# Replacements in a nanobody against a Roseateles DUF2917 protein

The target is a DUF2917 domain-containing protein from Roseateles, or possibly one domain of it.

Target sequence: MDSTITRTEITALPGSQRQQLELPASAASQLLKLRPGQRLLVQVSQGCLWLTRDGHLDDIFLPRGAQLQLQQAGNYRLGAFGPADAAVITSAL

Starting nanobody, numbered sequentially along the chain: QVQLQESGGGLVQPGGSLRLSCAASGRTSDTLLMGWFRQAPGKGREFVASIYWRSGSTDYTDSVKGRFTISRDNAKNTMYLQMNNLKPEDTATYYCARAVRIGLSLTNVYRIHWGQGTQVTVSS

A model of the two together, with the target as the first chain:
């Protein structure tokens, strides 16, 4: 059987909803869906993060402690960038 | 657009060696780091090694430490991966990655450019 399946579908909720994502360095990226009108703050608490949006050309690198506000609806893929597992906190805005 | 040209992949016996190269277009001053990732059939893309462009500081995933050496030639804007003592589990498509500043340094947010990948097959 193929890879370890790390499946988390995260939908931003109204208010201050906060979630933590674990991103193993050797695993596939995790899917994060953002609905129209929603905004999400992504904070890297451990390791380093790479992030992409389906249908978009630019991938983003976030070192530990970096933050990025996601404002465009779509499917985002997040994965660890580096030898260490990454951990990411997502907060609804 | 920044482009990454990987080369050096191929078929090799267990215990053999290969040297991958990744040449990047663009200015060296905006590169934070470059790295290698790999993806085997049915698996996710995983980190292999990285090198910070200015300092030369390196990182490796545990499974390749002591066998793989990442290096760079800043003048040629080229990164290398020397792979020694190759094992069947090293079989994968190897992707070059380059993280660059996207403007103001205060944001601590970088753009990643990926290469197209080069195949490494280690087979007895």
């Amino acid at each position: 059987m193929d890879s370890t399946i790390t499946r988390t579908e995260i939908t931003a909720l109204p208010g201050s909803q906060r979630q933590q994502l674990e991103l193993p360095a050797s695993a596939a990226s995790q899917l994060l869906k953002l609905r129209p009108g929603q905004r999400l703050l992504v904070q890297v608490s451990q390791g380093c993060l790479w992030l992409t949006r389906d249908g978009h050309l630019d991938d983003i690198f976030l070192p530990r402690g970096a933050q990025l506000q996601l404002q465009q609806a779509g499917n985002y893929r997040l994965g660890a960038f580096g030898p260490a597992d990454a951990a990411v906190i997502t907060s609804a805005l | 657009q920044v482009q990454l040209q990987e080369s050096g992949g191929g078929l090799v016996q267990p215990g053999g060696s290969l040297r991958l190269s990744c040449a990047a277009s663009g200015r060296t001053s905006d590169t934070l780091l470059m790295g290698w990732f790999r993806q085997a059939p049915g698996k996710g893309r995983e980190f292999v090694a990285s090198i910070y462009w200015r300092s030369g500081s390196t990182d490796y995933t545990d499974s390749v430490k002591g066998r793989f050496t990442i290096s760079r030639d800043n003048a040629k804007n080229t990164m290398y991966l020397q792979m020694n003592n190759l094992k069947p589990e090293d079989t994968a498509t190897y992707y070059c990655a380059r993280a660059v500043r996207i403007g103001l340094s205060l944001t601590n947010v970088y753009r990643i450019h990926w290469g197209q990948g080069t195949q490494v097959t280690v087979s007895s």

All structures and effects on binding here are computed by a model, not measured.

## I112N

The replacement I112N is predicted to be strongly deleterious. Ile112, in the binder's CDR3 loop, nestles among the target's Trp50, Asp59, Ile60, Phe61 and Phe81, and forms a backbone hydrogen bond with that aspartate. With asparagine, the model cannot place the binder reliably. A polar amide probably suits this largely hydrophobic site poorly. The starting sequence remains the working design.

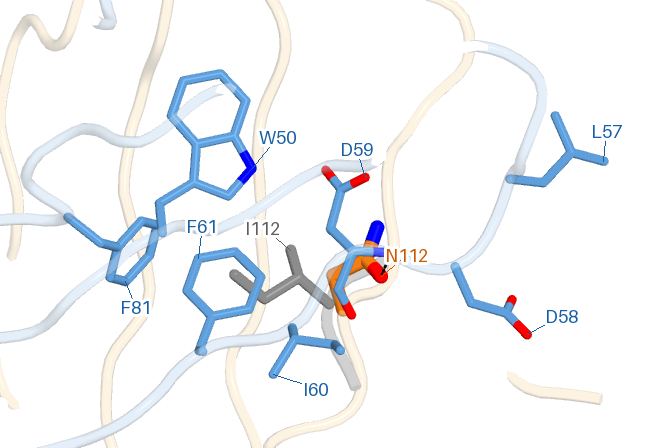
I112N, with the old side chain in gray, the new one in orange and target residues, including Trp50, Phe61 and Phe81, in blue. Each close-up shows one of several predicted models, with close polar atoms joined by dashes; the text counts only contacts that most of the models share.

## A99V + N108P

Together, A99V + N108P are predicted to be neutral. In CDR3, Val99 keeps alanine's contact with target Phe61 and also reaches Phe81, while Pro108 gives up asparagine's contact with target Pro63. Binder Ala97 and Val109 also lose touch with target Phe81 and Leu62, respectively. Gains and losses may cancel, and the pair is not adopted.

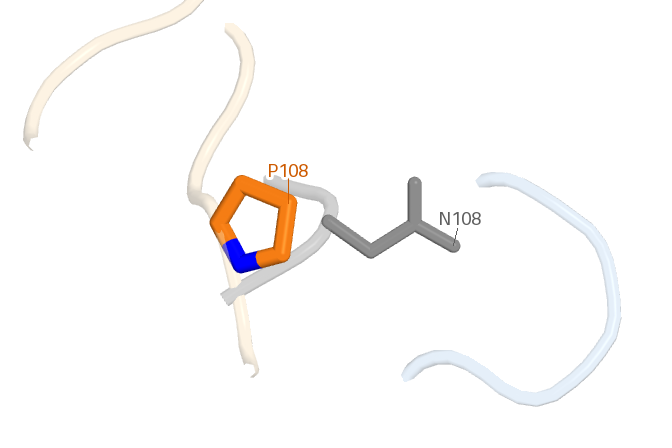
N108P, with the old binder laid onto the new pose and no target residue near enough to draw.

## Y110F + R111A

The Y110F + R111A candidate is far less likely to bind, by the model. In the working design, Tyr110 lies against target Phe61 and Pro63 and shares a backbone hydrogen bond with Phe61, while Arg111 forms a salt bridge with target Asp58. Removing both the hydroxyl and the charge leaves no dependable modelled complex, so the contacts cannot show which change matters. Neither is kept.

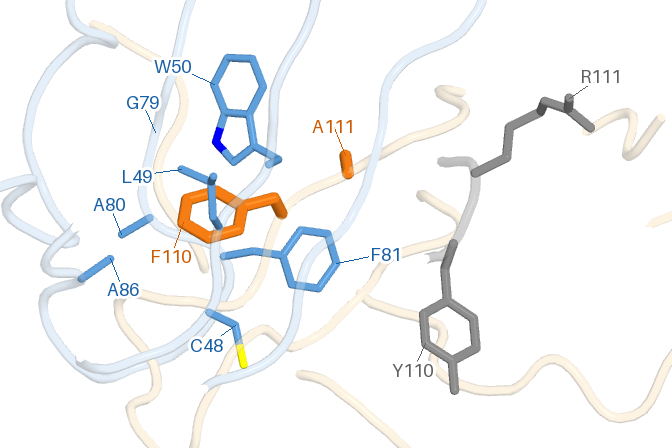
Y110F + R111A laid onto the earlier design's pose, with target residues including Trp50 and Phe81.

## G103P + S105Y

With G103P + S105Y, the candidate outperforms the working design in silico. Neither CDR3 position makes a consistent target contact before or after, so contacts do not explain the gain. Exchanging flexible glycine for proline may restrict the loop to a useful shape, although the tyrosine could also contribute. Both replacements are carried forward.

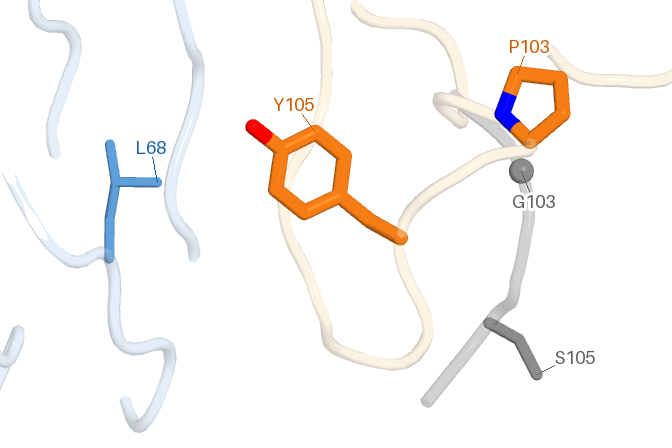
G103P + S105Y and target Leu68, with the old binder laid onto the new pose.

## Y110E

Y110E is markedly inferior by the score. It trades the binder's aromatic ring beside target Phe61 and Pro63 for a carboxylate, and the binding arrangement becomes uncertain. Glutamate could in principle make the same backbone hydrogen bond, so the likelier problem is lost ring packing or a charge against a nonpolar surface. Tyr110 stays.

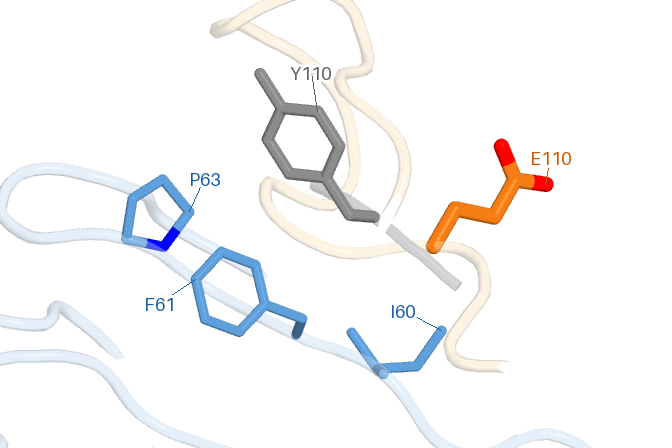
Y110E laid onto the earlier design's pose, beside target Ile60, Phe61 and Pro63.

## I112Y

The I112Y candidate underperforms badly in silico and is dropped. Isoleucine sits snugly among target Trp50, Ile60, Phe61 and Phe81, whereas tyrosine yields no convincing complex. Its long, rigid ring is probably too bulky. Taken with the asparagine result, this suggests that the site selects for both size and nonpolar character.

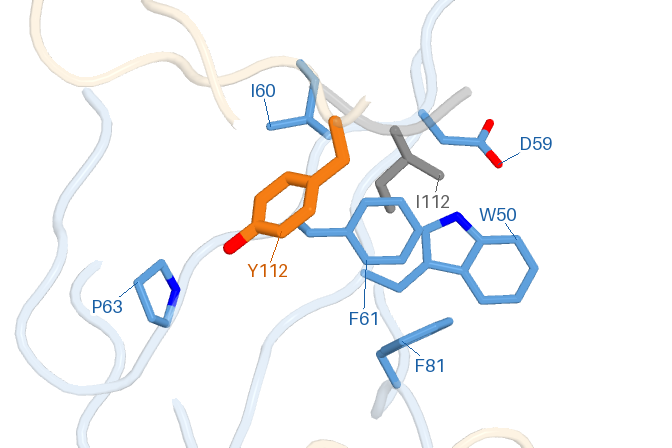
I112Y among target residues including Trp50, Ile60, Phe61 and Phe81.

## A99V

On its own, A99V is predicted to be beneficial and joins the working design. Valine again extends the binder's contact from target Phe61 to Phe81, its two extra methyl groups plausibly filling space beside the rings. Binder Asn108 also gains a contact with target Ala66. N108P may have masked this benefit earlier, though the loop has since changed too.

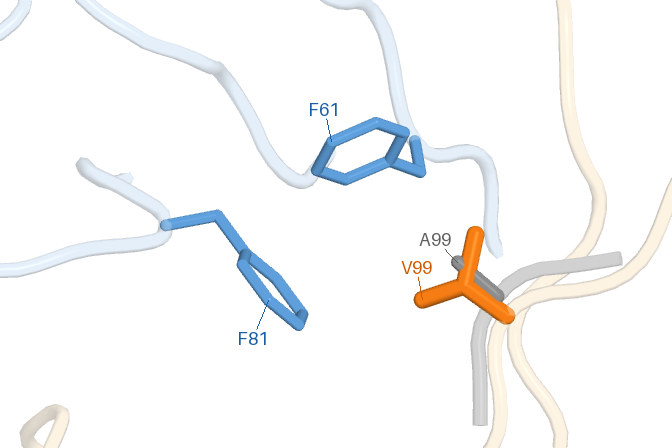
A99V beside target Phe61 and Phe81.

## D59L + I112V

D59L + I112V makes the nanobody less likely to bind, by the model. In the binder's CDR2, Leu59 touches target Pro83 just as aspartate does. Val112 keeps the backbone hydrogen bond to target Asp59 but no longer reaches Trp50, and binder Leu33 loses target Phe61. The shorter valine may underfill the site, although the leucine's effect cannot be separated. Both are discarded.

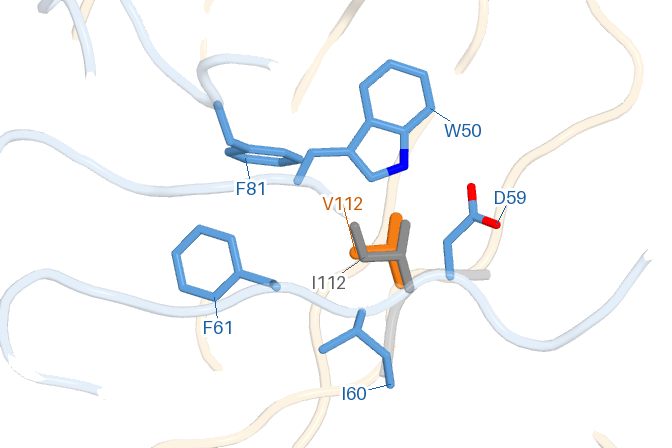
I112V with target Trp50, Asp59, Ile60, Phe61 and Phe81.

## R111S

R111S is superior by the score and is retained. In the working design, Arg111 now only grazes target Asp58 and Asp59, so there is no firm salt bridge to lose. Serine keeps a faint contact with target Asp59. Binder framework residues Arg45 and Trp114 gain contacts with target Trp50, while binder Val109 loses target Ile60. A small polar side chain may let the framework settle closer. Lost charge alone therefore seems a poor explanation for the Y110F + R111A result.

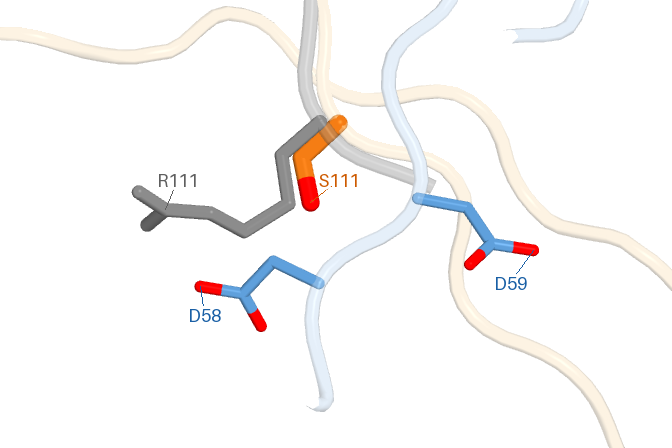
R111S near target Asp58 and Asp59.

## Y105F

Y105F leaves the score essentially unchanged. Binder Tyr105 only brushes target Leu68, and phenylalanine makes no lasting contact. The hydroxyl appears to contribute little in this version of the loop, and the working design keeps tyrosine.

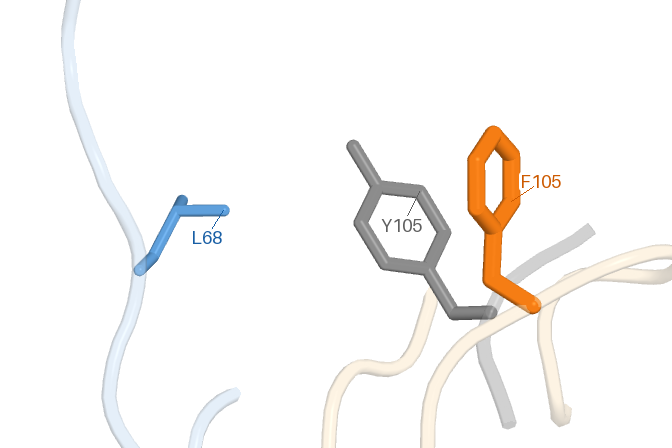
Y105F with target Leu68.

## L104G + N108P

The pair L104G + N108P is predicted to be beneficial. Binder position 104 has no regular target contact as either residue. At 108, asparagine's packing against target Pro63 gives way to light proline contacts with Leu62, Pro63 and Ala66.

The clearest gain is next door: binder Thr107 now rests against target Ala66 and Gln67 and hydrogen-bonds to the Gln67 backbone. Glycine permits unusual backbone angles and proline restricts them, so together they may reshape CDR3 to present this threonine. Both are carried forward, and neither can take sole credit.

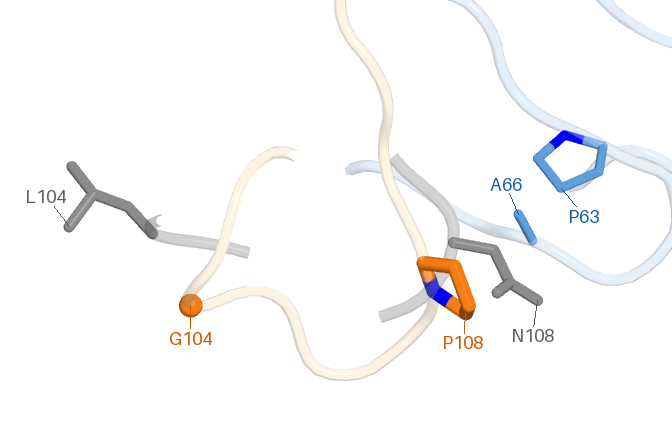
L104G + N108P with target Pro63 and Ala66.

## P103G

Restoring glycine through P103G is far inferior by the score. Neither residue engages the target steadily, yet binder Tyr105 loses the contact it now has with target Leu68. This supports an indirect role for Pro103: without it, consecutive glycines at 103 and 104 may leave the loop too flexible. Proline stays.

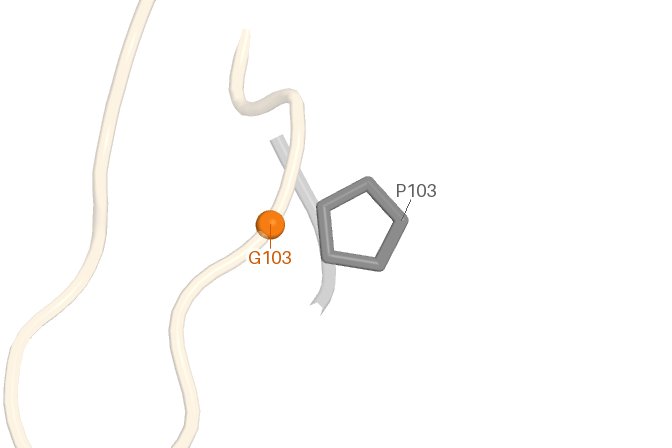
P103G, with no target residue close enough to be shown.

## T107V

T107V underperforms in silico and is not kept. Valine resembles threonine in shape but has a methyl in place of the hydroxyl. The binder loses its hydrogen bond to the target's Gln67 backbone and its contact with Ala66, retaining only a glancing touch on Gln67. The hydroxyl probably holds this part of CDR3 against the target strand.

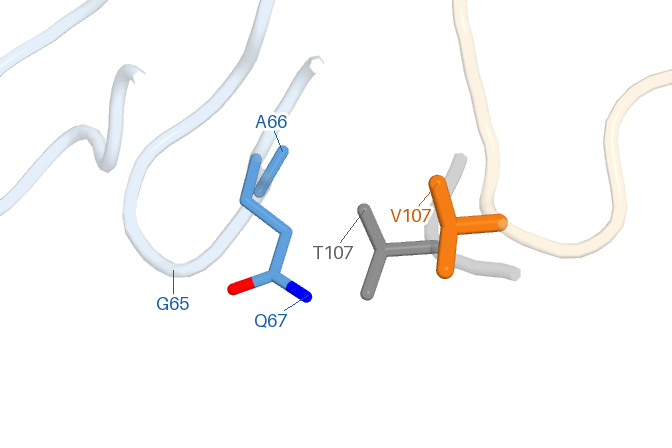
T107V beside target Gly65, Ala66 and Gln67.

## Y110F + I112T

Combining Y110F + I112T is predicted to be severely deleterious. Both original binder residues contact target Phe61 and form backbone hydrogen bonds to the target, whereas the candidate has no trustworthy placement. A smaller, more polar residue at 112 is a plausible cause given that position's earlier sensitivity, but the pair does not isolate it. The working design is unchanged.

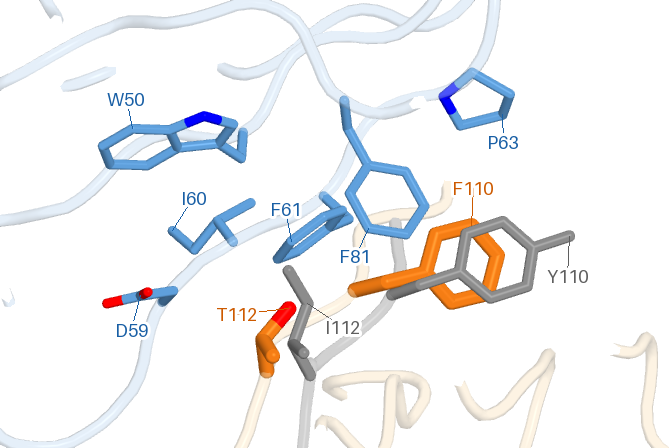
Y110F + I112T with target residues including Trp50, Phe61, Pro63 and Phe81.

## D59S + Y110F

The D59S + Y110F candidate is about as likely to bind as the working design, by the model, and is not adopted. Binder Ser59 still meets target Pro83. Phe110 preserves tyrosine's contacts with target Phe61 and Pro63, including the backbone hydrogen bond. The ring thus seems to matter more than its hydroxyl. This points toward I112T in the preceding candidate, while the Y110F + R111A result remains unexplained.

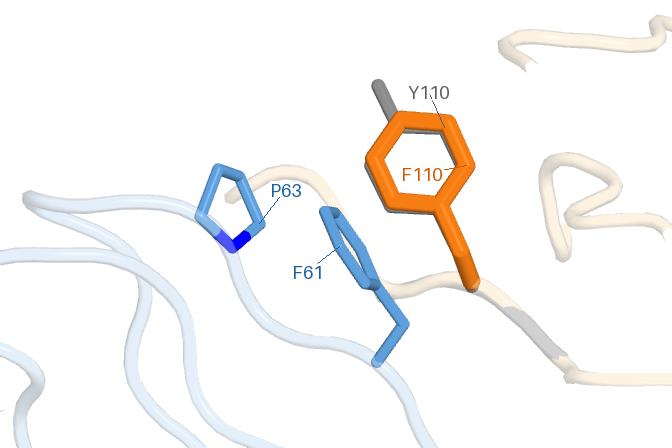
Y110F against target Phe61 and Pro63.

## L32Q + Y52I

By the score, L32Q + Y52I is inferior. Leu32, in the binder's CDR1, leans on target Phe61, and glutamine loses that contact. Position 52 in CDR2 has no stable target contact with either side chain. Reduced nonpolar cover for Phe61 is a reasonable explanation, though an indirect effect of Y52I is possible. Neither is retained.

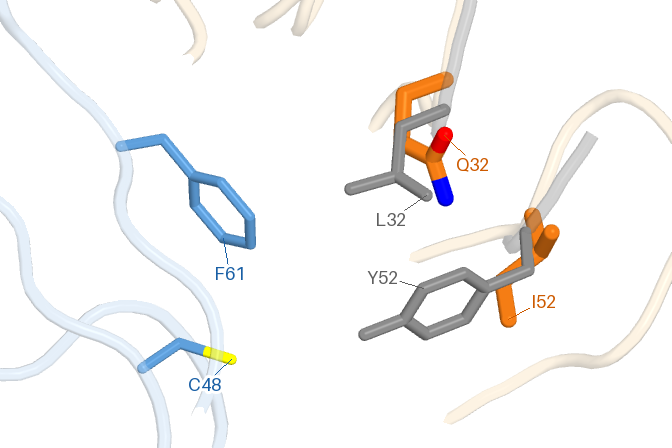
L32Q + Y52I with target Cys48 and Phe61.

## L32E + P108V

L32E + P108V underperforms by a wide margin in silico. Binder Glu32 loses leucine's contact with target Phe61, while Val108 skims target Leu62 and Ala66 but, unlike proline, misses Pro63. Binder Leu33 also loses target Phe81, and Thr107 loses target Ala66. A charge near the aromatic patch and a looser CDR3 could both contribute. The pair is set aside.

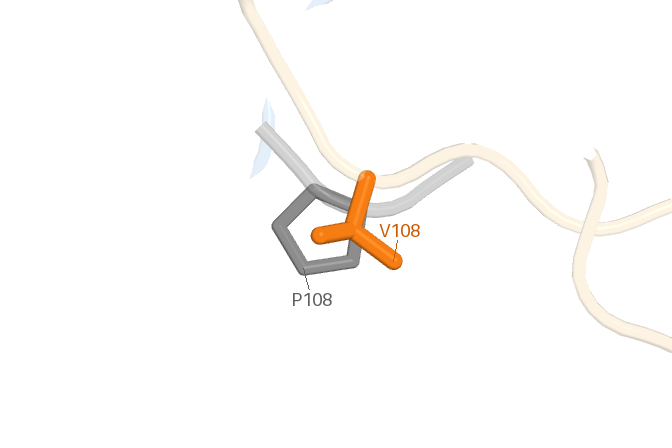
P108V, with no target residue within drawing range.

## A99V + G103P + L104G + S105Y + N108P + R111S

The best design overall carries these six CDR3 replacements. It far outperforms the starting nanobody in silico, and its interface is predicted with confidence.

Final sequence: QVQLQESGGGLVQPGGSLRLSCAASGRTSDTLLMGWFRQAPGKGREFVASIYWRSGSTDYTDSVKGRFTISRDNAKNTMYLQMNNLKPEDTATYYCARVVRIPGYLTPVYSIHWGQGTQVTVSS

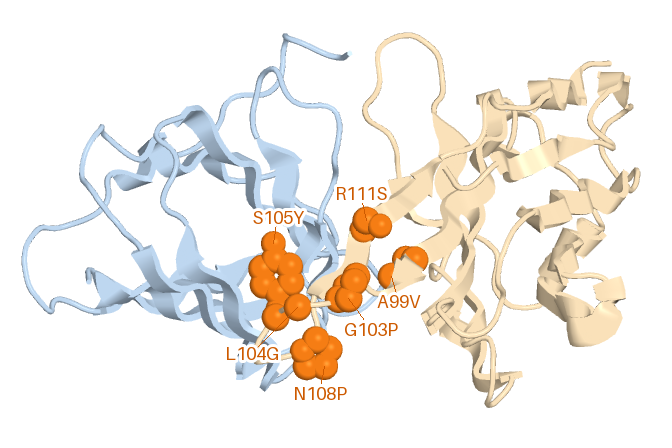
The whole final complex, with the target in pale blue, the binder in pale orange and side chains that differ from the start as orange spheres.

## What this target wants from a binder

The predictions favor close nonpolar cover of the target's Trp50, Phe61 and Phe81. Binder Ile112 touches all three, and every candidate that replaces it does worse. Around it, the model favors valine at 99, leucine at 32 and an aromatic ring at 110. Binder Leu33, Phe37, Arg45 and Trp114 complete this cover, while Phe47 and Asp59 meet the target loop around Pro83.

The favored polar contacts are hydrogen bonds. The backbones of binder residues 110 and 112 pair with target Phe61 and Asp59, and binder Trp114 also bonds to that aspartate. Threonine at 107 reaches the target's Gln67 backbone. At binder position 111, serine is preferred to arginine despite the nearby target acids.

Loop shape appears to count as well. The predictions favor Pro103, and Gly104 together with Pro108, probably because they position Tyr105 and Thr107 along the target strand from Ala66 to Leu68. They argue against a polar or oversized residue at binder position 112, a carboxylate at 110, loss of the hydroxyl at 107 and glycine at 103. Less certainly, since these were tried only in pairs, they also disfavor a shorter side chain at 112 and a polar or charged one at 32.